Our target was RlpA, an endolytic peptidoglycan transglycosylase from Sphingomonadales. Its site was a patch of strands and loops, where several arginines lay among aromatic and aliphatic side chains.

The target sequence, possibly one domain of the protein, was: MRRAPTIRWTSMGVAALMLSACAGGNFRPVSDTPVRIGQPYSVRGVTYVPAAAPAYDALGYASWYGNESGNRTANGEKFHAGWITAAHTTLPLPTYVEVTALDSGRRILVRVNDRGPFLRGRIIDLSRGAAEELGIRAQGHAPVRVRRVEPSEKDRKRLRSGKPAAALPRVPERELQQLRTQLAQGR

The starting design, a helical minibinder of 65 residues, was: LDNVNPDLVHDPVDVIDVLMLSQNDEIVRRLIERNPETIEQILEELQAVSPPAARRARERVEELQ

Predicted complex (target, then binder):
Amino acid sequence: MRRAPTIRWTSMGVAALMLSACAGGNFRPVSDTPVRIGQPYSVRGVTYVPAAAPAYDALGYASWYGNESGNRTANGEKFHAGWITAAHTTLPLPTYVEVTALDSGRRILVRVNDRGPFLRGRIIDLSRGAAEELGIRAQGHAPVRVRRVEPSEKDRKRLRSGKPAAALPRVPERELQQLRTQLAQGR
Amino acid sequence: LDNVNPDLVHDPVDVIDVLMLSQNDEIVRRLIERNPETIEQILEELQAVSPPAARRARERVEELQ
């Protein structure tokens, strides 16, 4: 009569390997579940309150950060500087956003997996790969719209593997002029 | 930020803004000299929340010392 002790051996083997000091460290898999909202936290004397924010839609400035991969992001994933990711102070992790460059009308889907930026006037911090894909890397910072979206599973899978999502049409100039005006007026 | 008097910048919100955003290296270097405890506290807070953000800020400090 067969006993099934092999399940325990497999579990023990995996746990032992996870204690190894291998390159890449102990990162969480790149996965859309579970979603982490997190507790209120403070940086530089400012308190941030993460929230579900299902209708998040904001104007502000983006910057980009990180030429160097390898650190653990706030949701525990490995940071890949060349992937299409971002940091946000309060959105759930992960959240998907559409980022629109207000100067060019380019827009891309970006996976938010980290916390930040913690700088006045910045609403999102793009990875180098996201900034390149959006066409703003040379500028250092740029006016943007950030809107929470729920992409197809095909686009989510591409972003979780470091590939761009499906190309999006540019925003028409008339809409960009309206958004730029709203940003200038503090809306 | 490029024309601020770094000897008068002590609020942590202003300290991190000057550190990360000013293009005037002498102002930033002076800011770091004047605010060692505030900068260390900010780096510790960043490390707890976002190690990539902490690394970027620490690299900025190291560049300008």

All structures and binding effects here were predicted by computation, and none was measured at the bench. Each round made substitutions in the best design so far, which I'll call the parent.

The first round tried P52L, in helix 4. Honestly, the mutant looked like a large improvement in predicted binding. The proline had rested against the target's Tyr65, Asn71, Arg72 and Phe79. Leucine stayed against Asn71 and Phe79 and formed a backbone-to-backbone hydrogen bond with Arg72. Proline has no amide hydrogen to donate, so freeing the backbone may have been what mattered. Elsewhere, binder Ile42 reached target Arg44, binder Arg55 shifted its packing from target Glu68 to Asn71, and binder Arg56 lost a hydrogen bond to target Trp64. This variant became the parent.

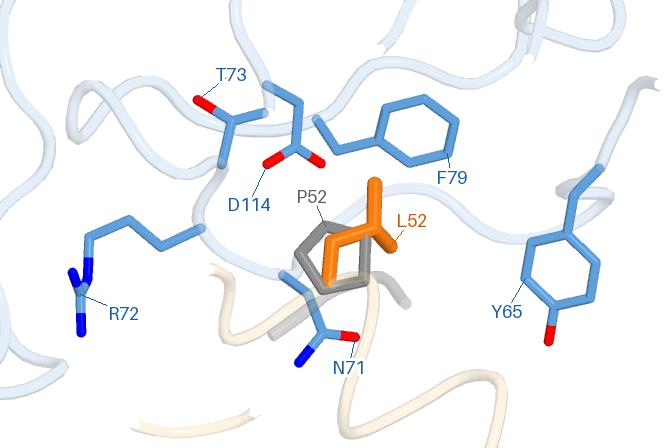
P52L, with the old side chain in gray, the new one in orange, and target residues including Tyr65, Asn71, Arg72 and Phe79 in blue. Here and below, any dashes link polar atoms that lie close in one sampled model; a bond that most other predictions lack is treated as absent in the text.

Next came D2N with R55Q, a variant expected to bind on par with the parent. Binder position 2, in a loop, had no steady contact either way. In helix 4, glutamine lay against target Asn71 as arginine had and added a hydrogen bond to it, but binder Leu52 lost touch with that same asparagine. Perhaps the two changes offset each other. The parent stayed.

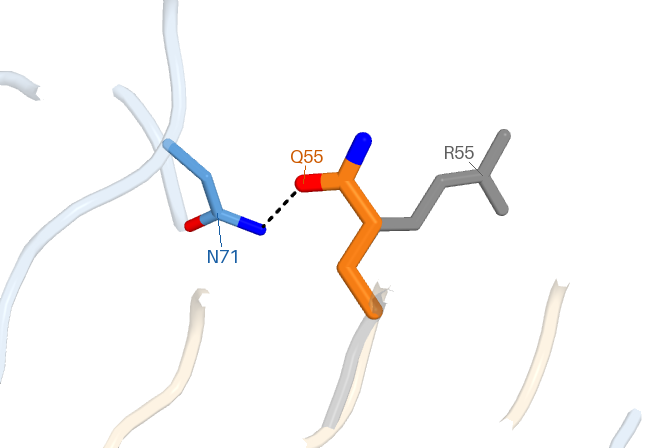
R55Q beside target Asn71, with the old binder laid onto the new pose.

Under V13A and N35H, modelled binding was worse. Alanine, in helix 1, still touched target Arg44 and gained a backbone hydrogen bond with it, while binder loop position 35 made no steady contact before or after. A smaller side chain may have covered the arginine less well, though the two substitutions were not tested apart.

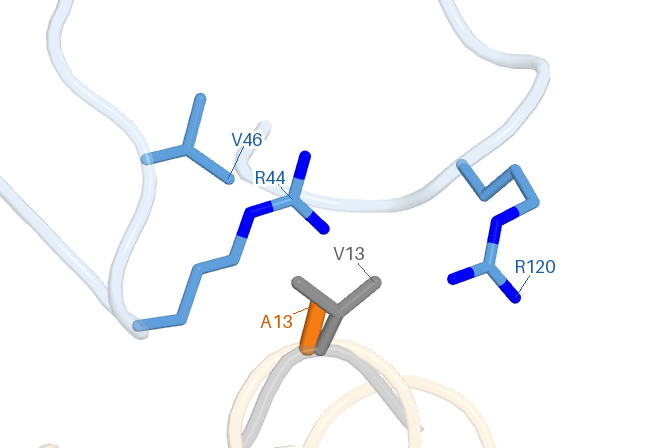
V13A near target Arg44, Val46 and Arg120.

What E45V did to predicted binding was weaken it greatly. In helix 3, the glutamate had leaned on target Val43 and hydrogen-bonded to the backbone of Arg44. With valine, the binder could not be placed reliably on the target. Valine's short, nonpolar side chain cannot accept that hydrogen bond, which was a likely cause.

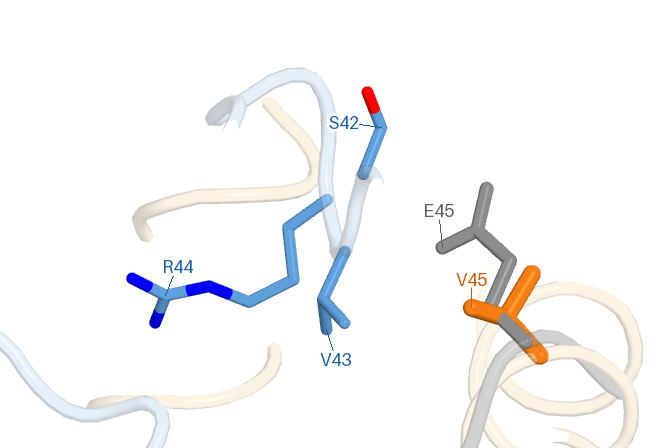
E45V alongside target Ser42, Val43 and Arg44.

Round five tried L52F, in helix 4. Honestly, this mutant looked like a step backward in the predictions. Phenylalanine kept leucine's contacts with target Asn71, Arg72 and Phe79, and even added Tyr65. The contacts therefore did not explain the loss, although a rigid ring may have fitted less comfortably. Leucine stayed.

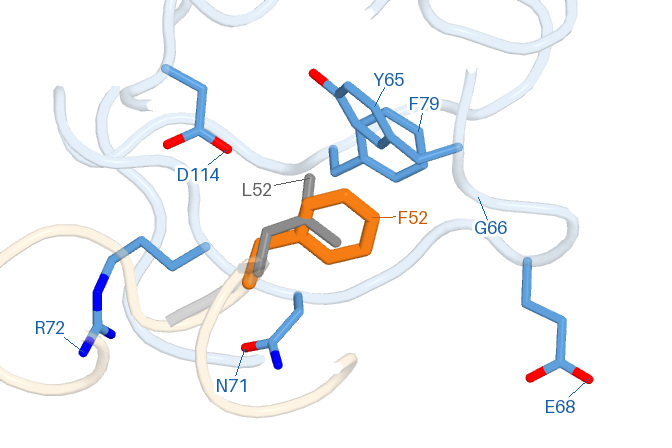
L52F among target Tyr65, Asn71, Arg72 and Phe79.

The variant carrying I16E and E45L was expected to bind far more weakly than the parent. Binder Ile16, in helix 1, had lain against target Arg44, while binder Glu45 held that arginine's backbone. Afterward, no dependable arrangement of the complex emerged. Leucine, like valine, could not replace Glu45's hydrogen bond, which may have been enough, so the effect of a charge at position 16 remained unclear.

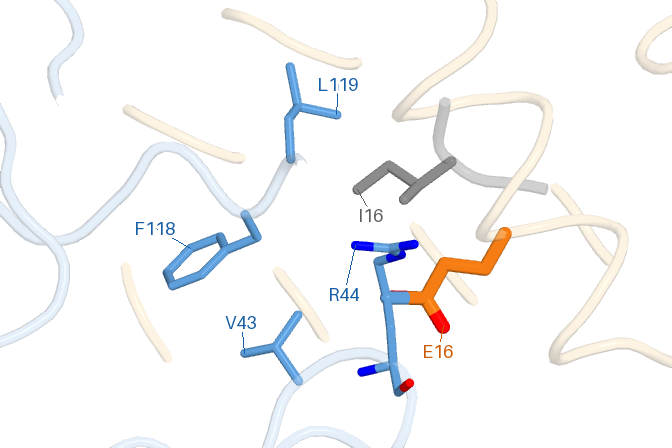
I16E near target Val43, Arg44, Phe118 and Leu119.

Under V13E, computed binding was essentially unaffected. Valine had touched only target Arg44. Glutamate kept that contact, reached target Val46, and formed salt bridges with Arg44 and Arg120. Charged groups must shed water to pair up, and that cost may have cancelled the gain. The parent kept its valine.

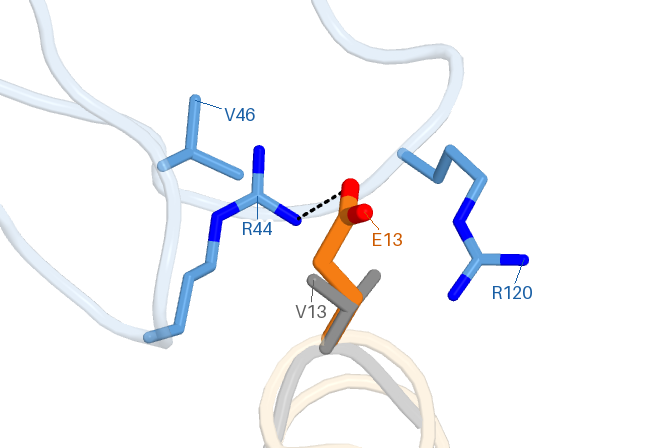
V13E with target Arg44, Val46 and Arg120.

What M20L did to modelled binding was weaken it sharply. Both methionine and leucine sat against target Leu119 from helix 1, so the contacts offered no explanation. Possibly the flexible, unbranched methionine settled into a shape that branched leucine could not match.

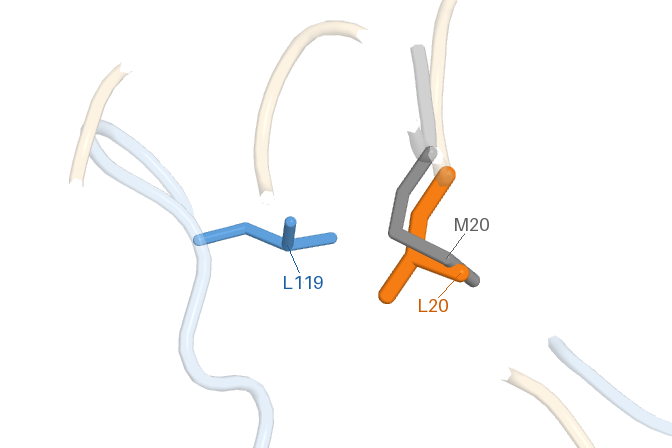
M20L next to target Leu119.

Round nine paired S50F with E59M. Honestly, the mutant looked like a big step backward in predicted binding. Binder Ser50, in the loop before helix 4, had hydrogen-bonded to target Asp114, and binder Glu59, within that helix, had sat near the like charge of target Glu68. The variant had no trustworthy position on the target. Removing a repulsion should have done little harm, so I suspected the bulky ring that replaced serine's hydroxyl, though neither substitution was isolated.

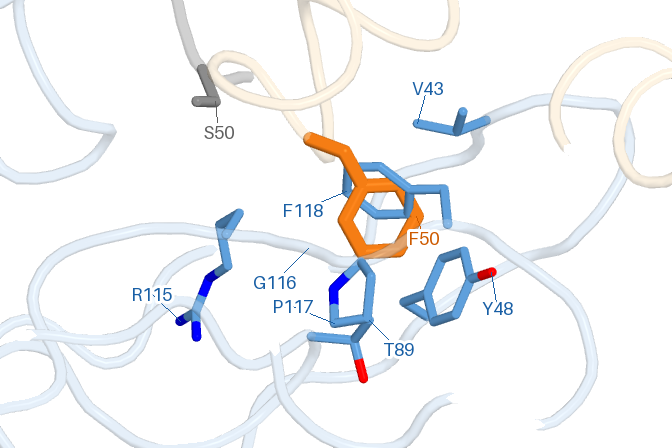
S50F laid onto the earlier design's pose, near target Val43, Tyr48, Arg115 and Phe118.

The V13I and S50E variant was predicted to show much weaker binding than the parent. Its placement was too uncertain for contacts to be read. Isoleucine was a modest change from the valine beside target Arg44, whereas glutamate replaced the hydrogen-bond partner of target Asp114 with a larger, negative group. Both rounds at binder position 50 were consistent with a need for something small and polar.

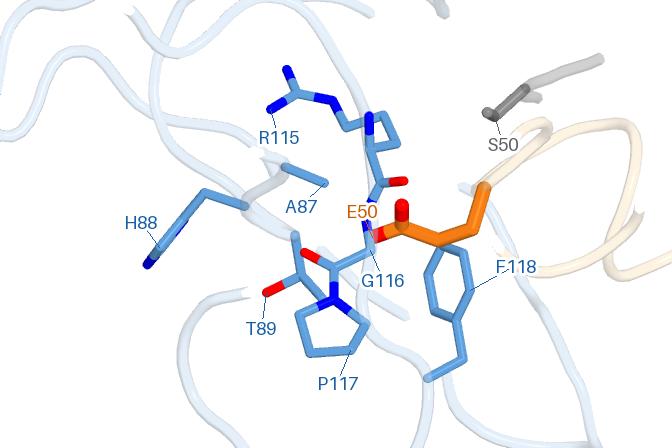
S50E laid onto the earlier design's pose, near target His88, Thr89, Arg115 and Phe118.

Under P12I and I42W, computed binding was far worse. Binder Pro12 in helix 1 and Ile42 in helix 3 had both touched target Arg44. Tryptophan kept its contact, but the new Ile12 did not. Binder Asp14 switched its salt bridge from target Arg120 to Arg44, and binder Glu45 and Leu46 both came away from target Val43. Either substitution could have disturbed the fit.

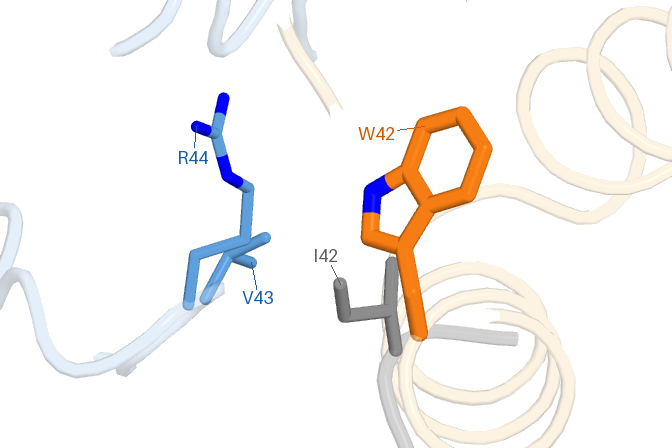
I42W beside target Val43 and Arg44.

What P12R did to predicted binding was weaken it severely. Where proline had nestled against target Arg44, arginine only grazed it, and binder Leu46 again lost target Val43. A positive charge was probably unwelcome here, but since both replacements at position 12 loosened the same contacts, proline's compact, rigid shape may have mattered more.

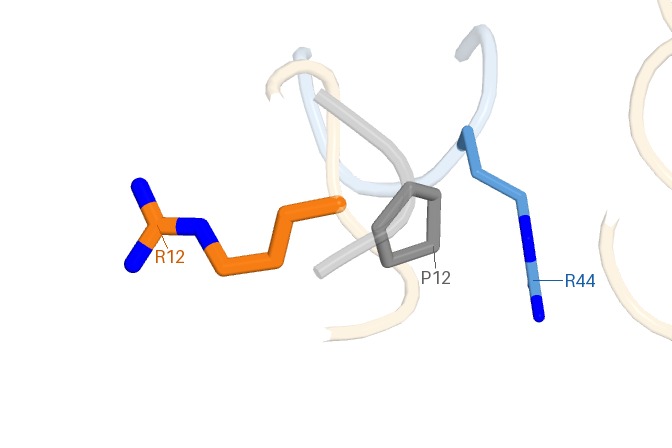
P12R next to target Arg44.

Then came V13D. Honestly, the modelled mutant looked like a step backward. Aspartate formed salt bridges with target Arg44 and Arg120, but gave up valine's packing against Arg44, and binder Asp17 lost its own bridge to that residue. Glutamate, one carbon longer, had preserved both. The shorter acid seemed to compete with its neighbor while covering less of the arginine.

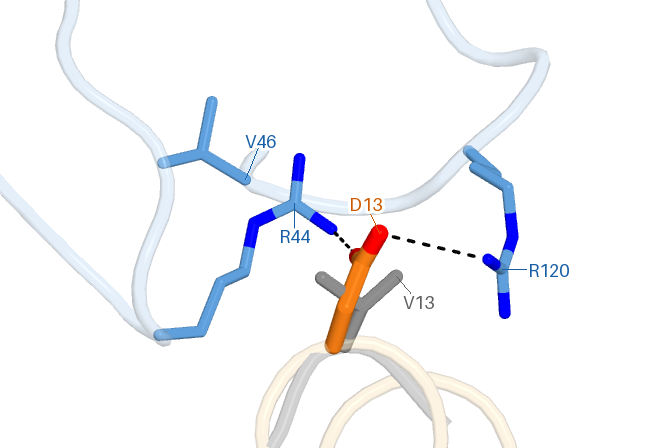
V13D near target Arg44, Val46 and Arg120.

The variant with I16Y and E59D was expected to bind more strongly than the parent. Isoleucine had touched only target Arg44, whereas tyrosine's broad ring also reached Phe118 and Leu119. At binder position 59, the shorter aspartate made no steady contact, ending the close approach to target Glu68. Wider packing, less repulsion or both could have helped, and the pair was carried forward as the new parent.

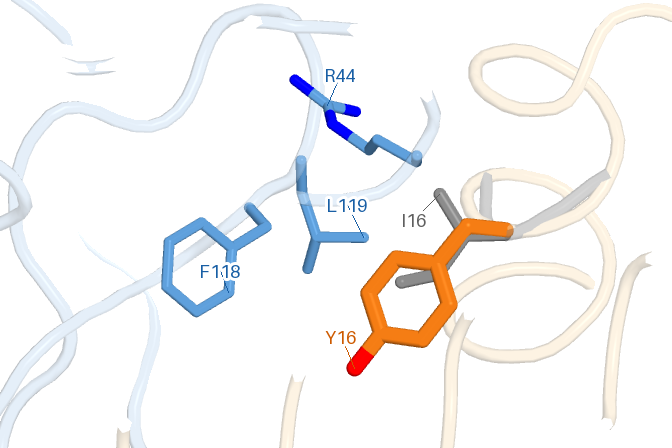
I16Y with target Arg44, Phe118 and Leu119.

Under E45L and R56P, predicted binding was far worse. Binder Glu45 had engaged target Val43 and Arg44, and binder Arg56 had rested on target Tyr65, but the variant gave no reliable complex. Leucine again removed a hydrogen-bond acceptor, and proline may also have distorted helix 4. Neither was kept.

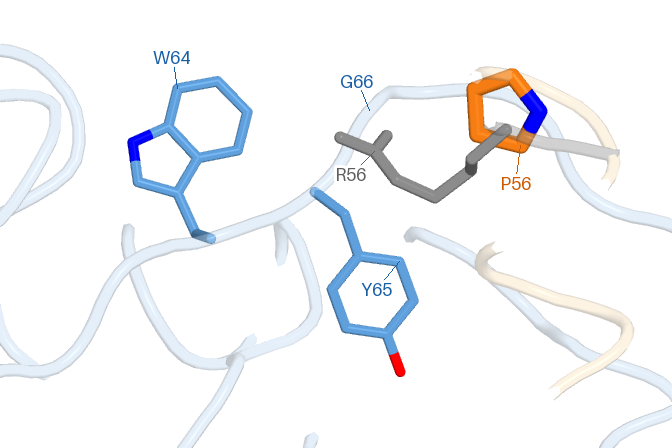
R56P laid onto the earlier design's pose, near target Trp64, Tyr65 and Gly66.

The best design overall carried P52L, I16Y and E59D. It ranked far above the start in predicted binding, with a confidently modelled interface.

Its sequence was: LDNVNPDLVHDPVDVYDVLMLSQNDEIVRRLIERNPETIEQILEELQAVSPLAARRARDRVEELQ

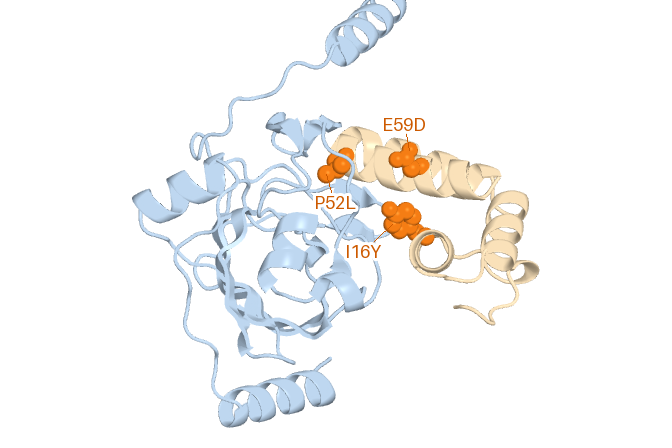
The final complex, with the target in pale blue, the binder in pale orange, and side chains that differ from the start as orange spheres.

So what did this target want? Along binder helix 1, the predictions favored Pro12 and valine or glutamate at 13 against target Arg44, with the binder's Asp14 and Asp17 pairing with target arginines. They favored methionine at 20 against target Leu119, and tyrosine at 16 spanning target Arg44, Phe118 and Leu119, at least alongside aspartate at 59. Farther along the binder, they favored Glu45 bonded to the target's backbone, a small hydroxyl at 50 for target Asp114, and leucine at 52, with its backbone bonded to target Arg72. The binder's nonpolar Ile42, Leu46 and Val49 filled out the interface, though the last two were never varied.

The predictions went against variants with nonpolar residues at 45, bulk at 42 or 50, leucine at 20, alanine or aspartate at 13, proline at 52 or 56, phenylalanine at 52, or either replacement of Pro12. On this arginine-rich site, they appeared to favor a close fit and well-placed hydrogen bonds over extra salt bridges.